Substitutions in a minibinder modelled against SoxZ

The binder covers a surface formed by exposed β-strand edges, a neighbouring loop and the largely nonpolar side chains between them. This surface belongs to SoxZ, a protein of the thiosulfate oxidation carrier complex from Campylobacterota. All structures and outcomes here are computed, and none comes from an experiment.

Target sequence: MANMKIKASARNGIVKCKVMMKHDMLTYDQAKAKGTEANFITHITAKAGGKVVLDMSTSQFLSKNPLIKFDFSAEGLKAGDMLEMTWTDLSGKTVTESKEIKGL

Starting binder, 66 residues: QDDARSTTFTVDNPLPDRDISFDLRLRLRDARGELVRVDRRARVRPGGLTTVRVVFRRDGVDIYLD

In silico complex, binder last:
Amino acid sequence: MANMKIKASARNGIVKCKVMMKHDMLTYDQAKAKGTEANFITHITAKAGGKVVLDMSTSQFLSKNPLIKFDFSAEGLKAGDMLEMTWTDLSGKTVTESKEIKGL
Amino acid sequence: QDDARSTTFTVDNPLPDRDISFDLRLRLRDARGELVRVDRRARVRPGGLTTVRVVFRRDGVDIYLD
């Protein structure tokens, strides 16, 4: 049961990441139309080498099953280091998954 | 543009005839390792998905919608 698909690879001192987060991203309007409650990711954090490398506040308009591409400096990272992805949604659910950064 | 960092994601405006307002709050580590904060509001045209690309440059931040 994977909640995220995480790819991270280092090349030329840059880590390039591609992360898909499985989530319905149900807006307030969509929820009212369905007679249910809104729920969408509100916060995303990425950590590598013990440091925050992405910290993103999100809204109901981030697309369903959002795909986030981002990059950051590989400085200070070493082989075996992990990219740790965390998201929190409006319901308070928090999901954390990790993937080894390739090419370090 | 050569050392620029970028973040890309997609915003969905499902309304056929109205813009929506999208608020972006983003923190990224720049080339110097500093956590840089970006706060922007963008209007997203009707007609489905819009790709947002945020580019961190040495002298500023550029945001592209397409």

At the start, binder strand 1 forms backbone hydrogen bonds with target Phe61, Ser63, Lys69 and Asp71, while strand 2 pairs with target Asp55 and Ser57. Each round modifies the best design so far, called the reference, and is compared with it. Substitutions are carried forward only where stated.

1. Arg29→Leu, in strand 2, is favored by the calculation and enters the reference. The arginine lies against target Lys51, Val52 and Val53 and hydrogen-bonds to the Val52 backbone, whereas leucine rests on Val53. A compact nonpolar side chain probably suits this valine-rich patch better than a long, charged one.

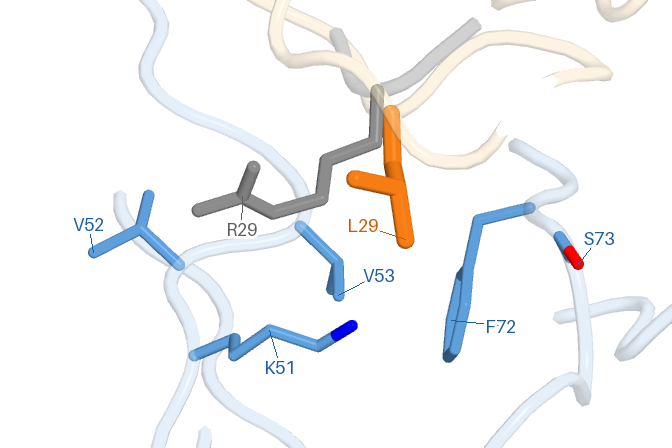
Arg29→Leu near target Lys51, Val52 and Val53, with the old side chain gray, the new one orange and target residues blue. Here and below, any dashes link polar atoms that lie close in one sampled model; the description keeps to bonds found in a majority of the models.

2. Asp12→Pro, in strand 1, scores far below the reference. The aspartate bonds through its backbone to target Phe61 and touches Ser63, but the variant cannot be placed reliably. Proline lacks an amide hydrogen and restricts the backbone, so it plausibly disrupts this pairing.

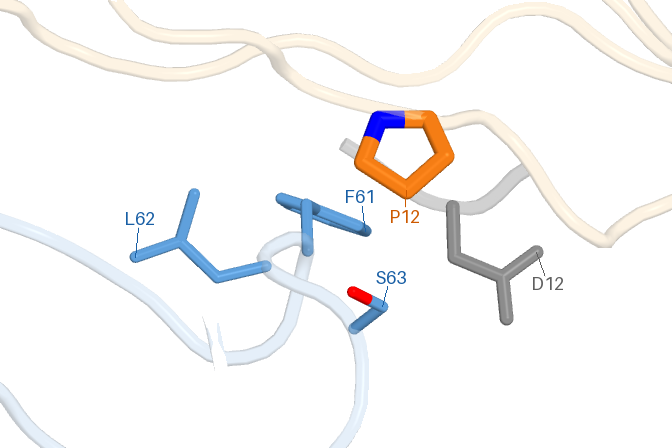
Asp12→Pro beside target Phe61, Leu62 and Ser63.

3. Arg25→Ser, Leu29→Phe and Asp30→Leu, all in strand 2, give a large predicted loss. In the reference, Arg25 pairs with the backbone of target Ser57, Leu29 meets target Val53, and Asp30 has no lasting partner. The variant yields no dependable complex, and the three effects cannot be separated here.

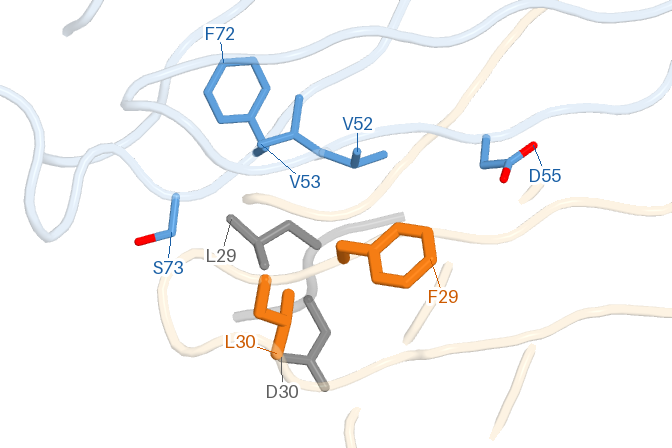
Leu29→Phe and Asp30→Leu with target Val52, Val53, Asp55 and Phe72.

4. Asp23→Ser, in strand 2, is strongly disfavored. The aspartate has no consistent contact with the target, yet its replacement leaves the binder's position uncertain. The contacts do not explain this result.

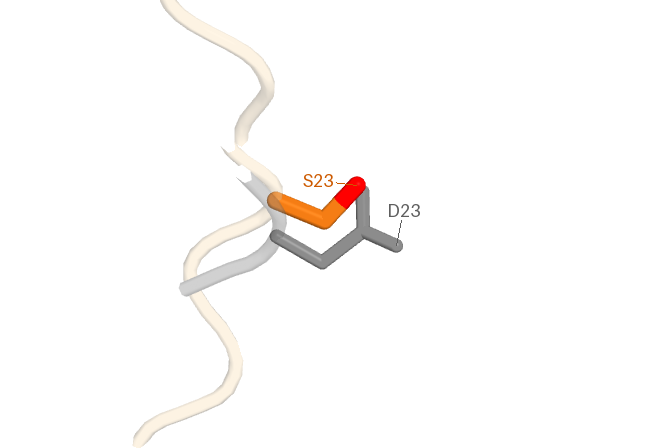
Asp23→Ser, with no target residue close enough to draw.

5. Asp12→Asn, Ser21→Thr and Ala42→Val, in strands 1, 2 and 3 respectively, together outperform the reference in silico and are retained. Asn12 preserves the backbone bond to target Phe61 and the contact with Ser63. Thr21 newly grazes target Phe61, while position 42 stays off the interface. Binder Phe22 also comes against target Phe61, and binder Leu35 against target Val52 and Val53. This added nonpolar packing may account for the gain, though no single substitution can be credited.

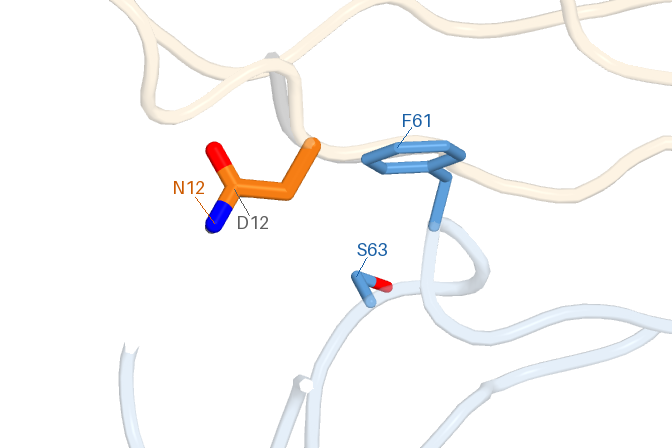
Asp12→Asn beside target Phe61 and Ser63.

6. Thr8→Tyr in strand 1, Pro14→Met in a loop and Leu35→Ser in strand 3 are jointly predicted to be very harmful. Beforehand, Thr8 pairs with the backbone of target Lys69, Pro14 rests on target Phe61, and Leu35 covers target Val52 and Val53. No trustworthy arrangement emerges afterwards, and any of the three could be responsible.

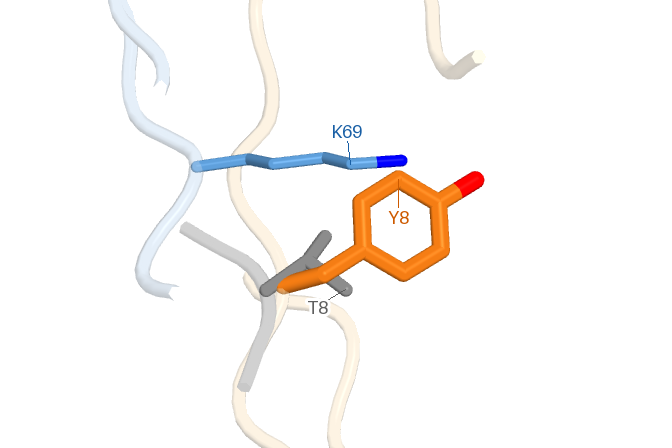
Thr8→Tyr near target Lys69, with the variant laid onto the earlier design's pose.

7. Leu35→Met scores below the reference. Where leucine covers target Val52 and Val53, methionine only brushes Val52, and binder Phe22 loses contact with target Phe61. The branched leucine appears to fit the two valines better than a flexible, linear chain.

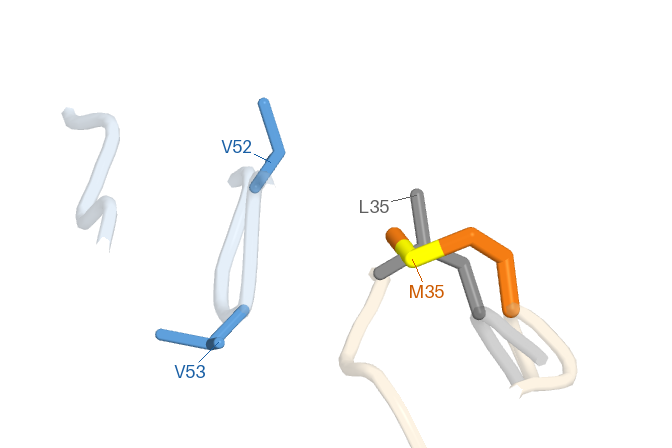
Leu35→Met beside target Val52 and Val53.

8. Ala31→Leu, in the loop after strand 2, underperforms by a wide margin in silico. Alanine just reaches target Ser73 and Glu75. Leucine presses on target Ile14 and Ser73, while binder Asn12 loses its packing on target Ser63. Extra bulk in this loop may unsettle the fit further along the interface.

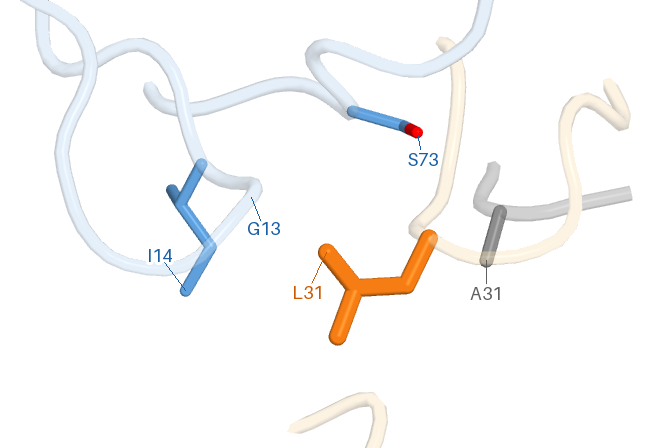
Ala31→Leu with target Gly13, Ile14 and Ser73.

9. Asn12→Tyr brings a large predicted loss. The backbone bond to target Phe61 and the contact with Ser63 both persist, although binder Leu35 parts from target Val53. The ring may be hard to accommodate, but these modest contact changes do not explain the size of the loss.

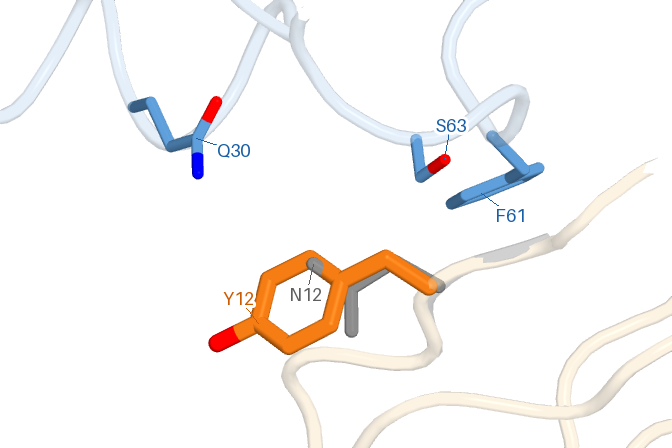
Asn12→Tyr near target Gln30, Phe61 and Ser63.

10. Arg37→Pro, in strand 3, is predicted to be helpful and joins the reference. Neither residue holds a contact with the target, and binder Asn12, Phe22 and Arg25 lose packing on target Ser63, Phe61 and Ser57, respectively. The contacts therefore leave the gain unexplained; an effect on the binder's own conformation is possible.

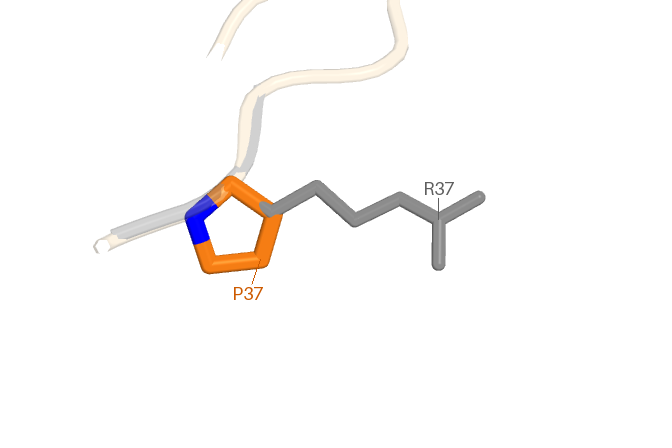
Arg37→Pro, with no target residue within drawing range.

11. Thr10→Ile, in strand 1, scores about level with the reference and is not adopted. Both residues touch target Ser63 and make the same backbone hydrogen bonds to it, and binder Phe22 regains target Phe61. This position seems to work mainly through its backbone, with either β-branched side chain serving.

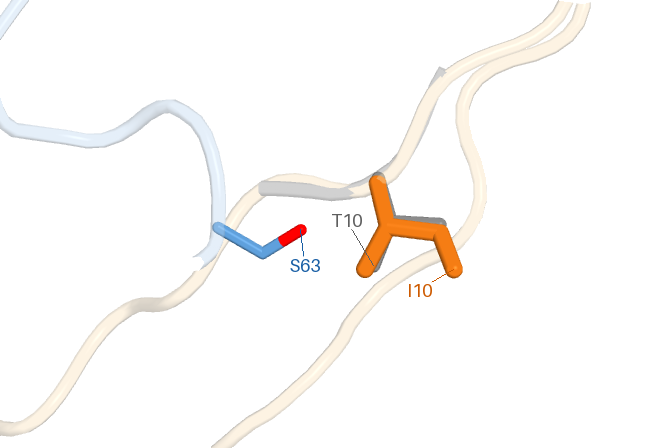
Thr10→Ile beside target Ser63.

12. Leu35→Phe is disfavored by the calculation. The ring still covers target Val52 and Val53, and binder Leu26 gains target Leu54. However, the salt bridge from binder Arg27 to target Asp55 disappears, as does the contact of binder Leu28 with target Phe70. The larger residue may fit only at the expense of strand 2.

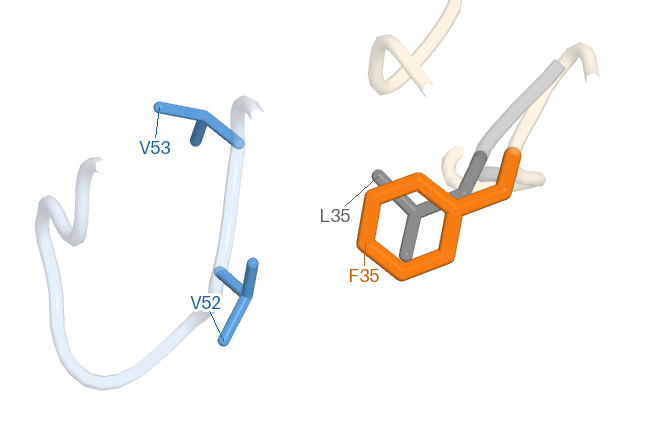
Leu35→Phe with target Val52 and Val53.

13. Leu26→Phe, in strand 2, scores far below the reference. Leucine contacts target Met56, phenylalanine reaches Leu54 as well, and binder Phe9 gains target Ile68. The added contacts offer no direct explanation, although crowding in this nonpolar region is plausible.

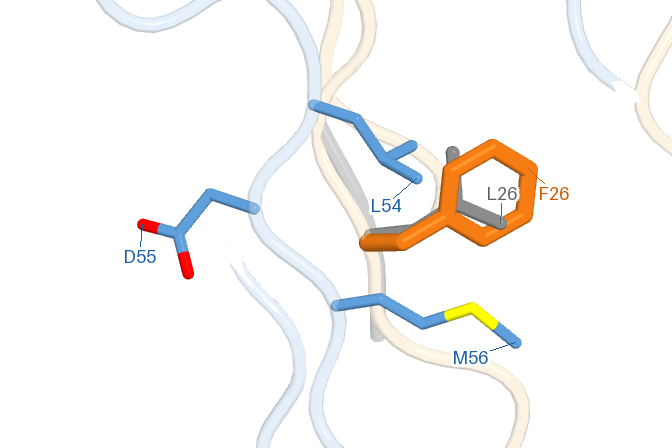
Leu26→Phe near target Leu54, Asp55 and Met56.

14. Leu15→Asn and Asp17→Ser in a loop, with Leu28→Arg in strand 2, are strongly disfavored. The loop positions have no steady partner before or after. Leu28 sits against target Leu54 and Phe70, whereas arginine only skims target Val53 and Asp71. The binder shifts, and its Leu35 leaves target Val53. Placing a charge at a nonpolar site is a likely cause, but it is not tested alone.

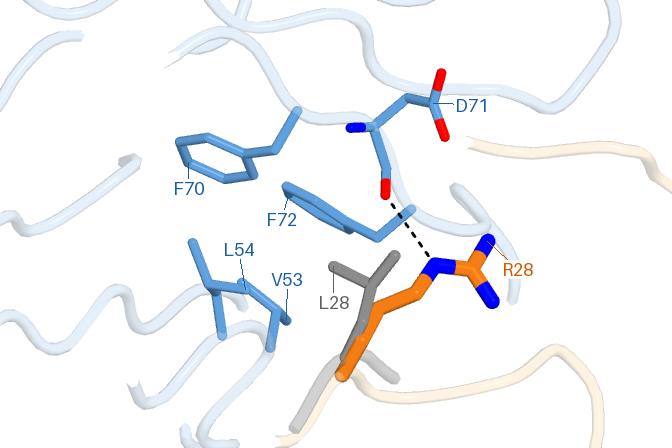
Leu28→Arg among target Val53, Leu54, Phe70 and Asp71.

15. Arg5→Thr, in strand 1, gives a predicted gain and is carried forward. Arginine contacts target Ile14 and Asp71, while threonine contacts Asp71 and Phe72. Binder Leu29 now reaches target Phe72 too, suggesting that the shorter side chain lets both strands settle around this residue.

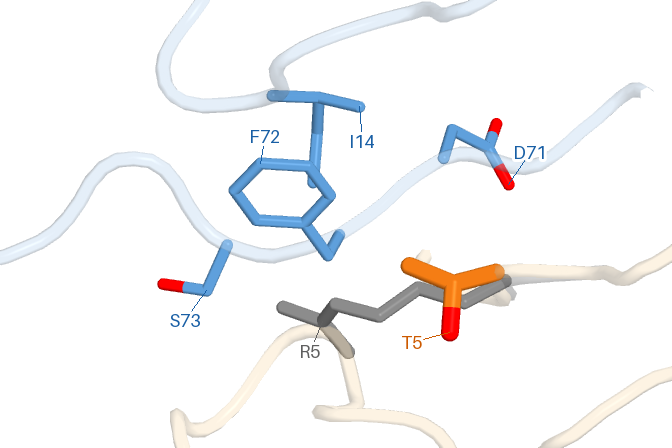
Arg5→Thr with target Ile14, Asp71 and Phe72.

16. Phe9→Leu in strand 1, Leu28→Phe in strand 2 and Arg32→Gln in a loop greatly underperform in silico. Position 9 keeps target Leu62 but loses Met56. Position 28 trades packing on target Leu54 and Phe70 for glancing contact with Val53 and Leu54, and position 32 gives up a faint touch on target Glu75. Binder Thr5 and Leu29 also leave target Phe72, and binder Leu35 leaves target Val53. Poorer nonpolar packing probably underlies the loss, with each substitution's share unknown.

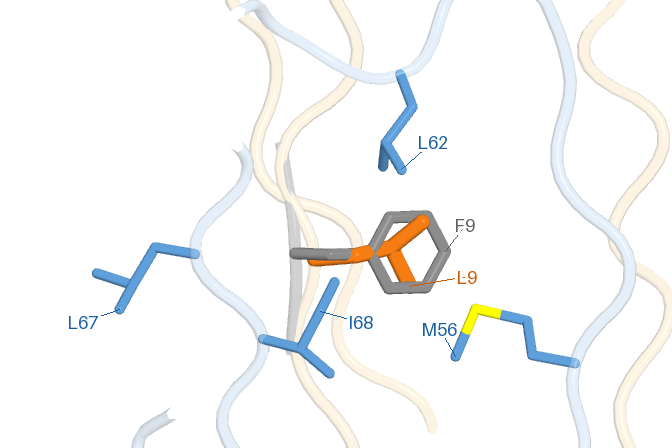
Phe9→Leu among target Met56, Leu62, Leu67 and Ile68.

17. Leu29→Phe, now made alone, is predicted to be very harmful. Both residues touch target Val53 and pair with its backbone, but the ring contacts target Val52 in place of Phe72. Binder Leu35 loses target Val52, binder Leu28 loses target Phe70, and the salt bridge to target Asp55 breaks. New contacts from binder Leu26 and Ala31 to target Leu54 and Glu75, respectively, apparently do not compensate. As in round 12, a ring at the valine patch seems to disturb strand 2.

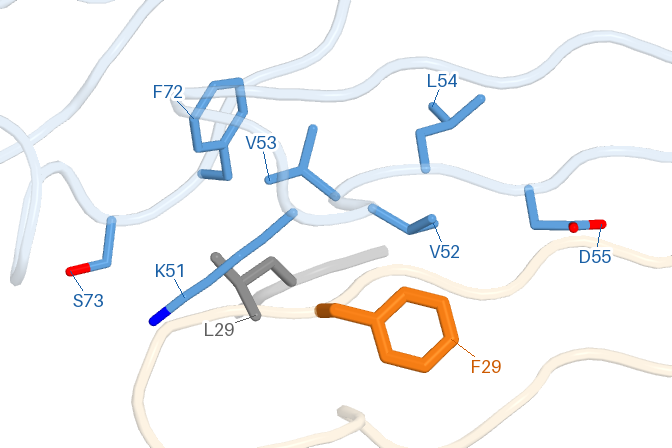
Leu29→Phe near target Val52, Val53, Asp55 and Phe72.

18. Arg25→Gln is predicted to be harmless but offers no clear gain, so arginine stays. Either residue forms the backbone hydrogen bond with target Ser57, which suggests that the positive charge matters little here.

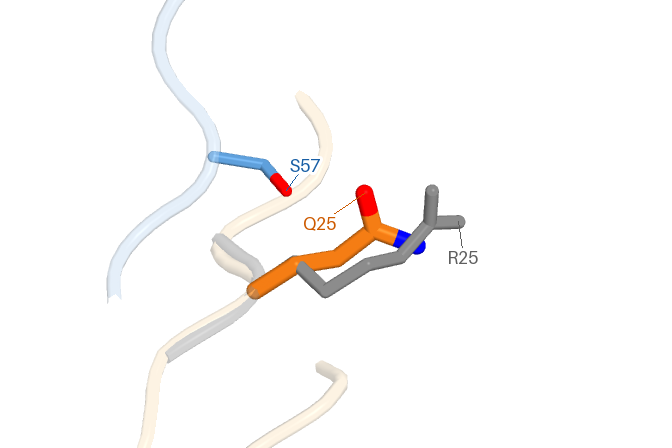
Arg25→Gln beside target Ser57.

19. Thr5→Tyr scores below the reference. Tyrosine keeps target Asp71 and Phe72 and adds Ile14 and Ser73, but binder Leu29 no longer reaches target Phe72. As with arginine, a large residue here may hinder the closer fit that threonine allows.

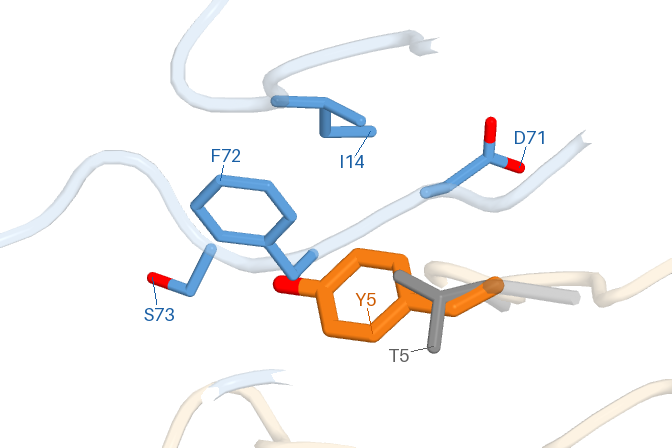
Thr5→Tyr with target Ile14, Asp71, Phe72 and Ser73.

The best design is the reference from round 15, carrying Arg5→Thr, Asp12→Asn, Ser21→Thr, Arg29→Leu, Arg37→Pro and Ala42→Val. It scores far above the start in the calculation, and its interface is modelled with confidence.

Final sequence: QDDATSTTFTVNNPLPDRDITFDLRLRLLDARGELVPVDRRVRVRPGGLTTVRVVFRRDGVDIYLD

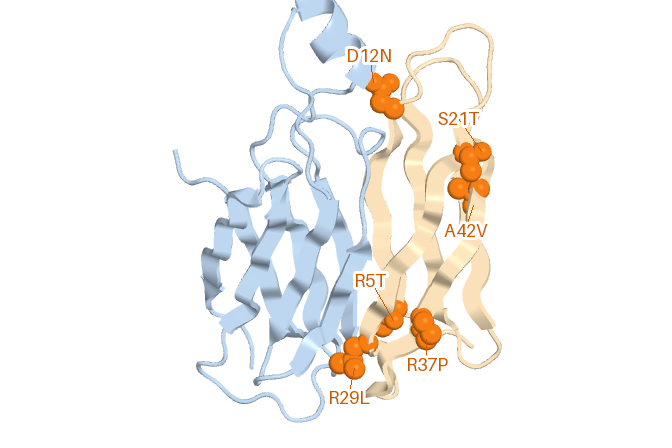
The final complex, with the target pale blue, the binder pale orange and side chains that differ from the start as orange spheres.

For this target, the predictions favor two strands anchored by backbone hydrogen bonds. Binder positions 6, 8, 10 and 12 pair with target Asp71, Lys69, Ser63 and Phe61, and binder positions 25, 27 and 29 with target Ser57, Asp55 and Val53. Position 10 tolerates isoleucine and position 25 glutamine, while position 12 suits a small polar residue such as asparagine. Binder Arg27 adds a salt bridge to target Asp55.

The favored packing is nonpolar and closely matched in size. Binder Phe9 covers target Met56 and Leu62, and binder Val11, Ile20 and Phe22 gather on target Phe61. Leucines at binder positions 26, 28, 29 and 35 span target Val52, Val53, Leu54, Met56, Phe70 and Phe72, with the small binder residues Thr5 and Ala31 preferred alongside. Off the interface, binder Asp23 and Pro37 are favored for reasons the contacts do not reveal.

In the binder, the calculations argue against proline or tyrosine at 12, phenylalanine at 26, 29 or 35, methionine at 35, bulk at 5 or 31, and arginine at 29 and probably 28. Larger side chains often score lower here even when they touch more of the target.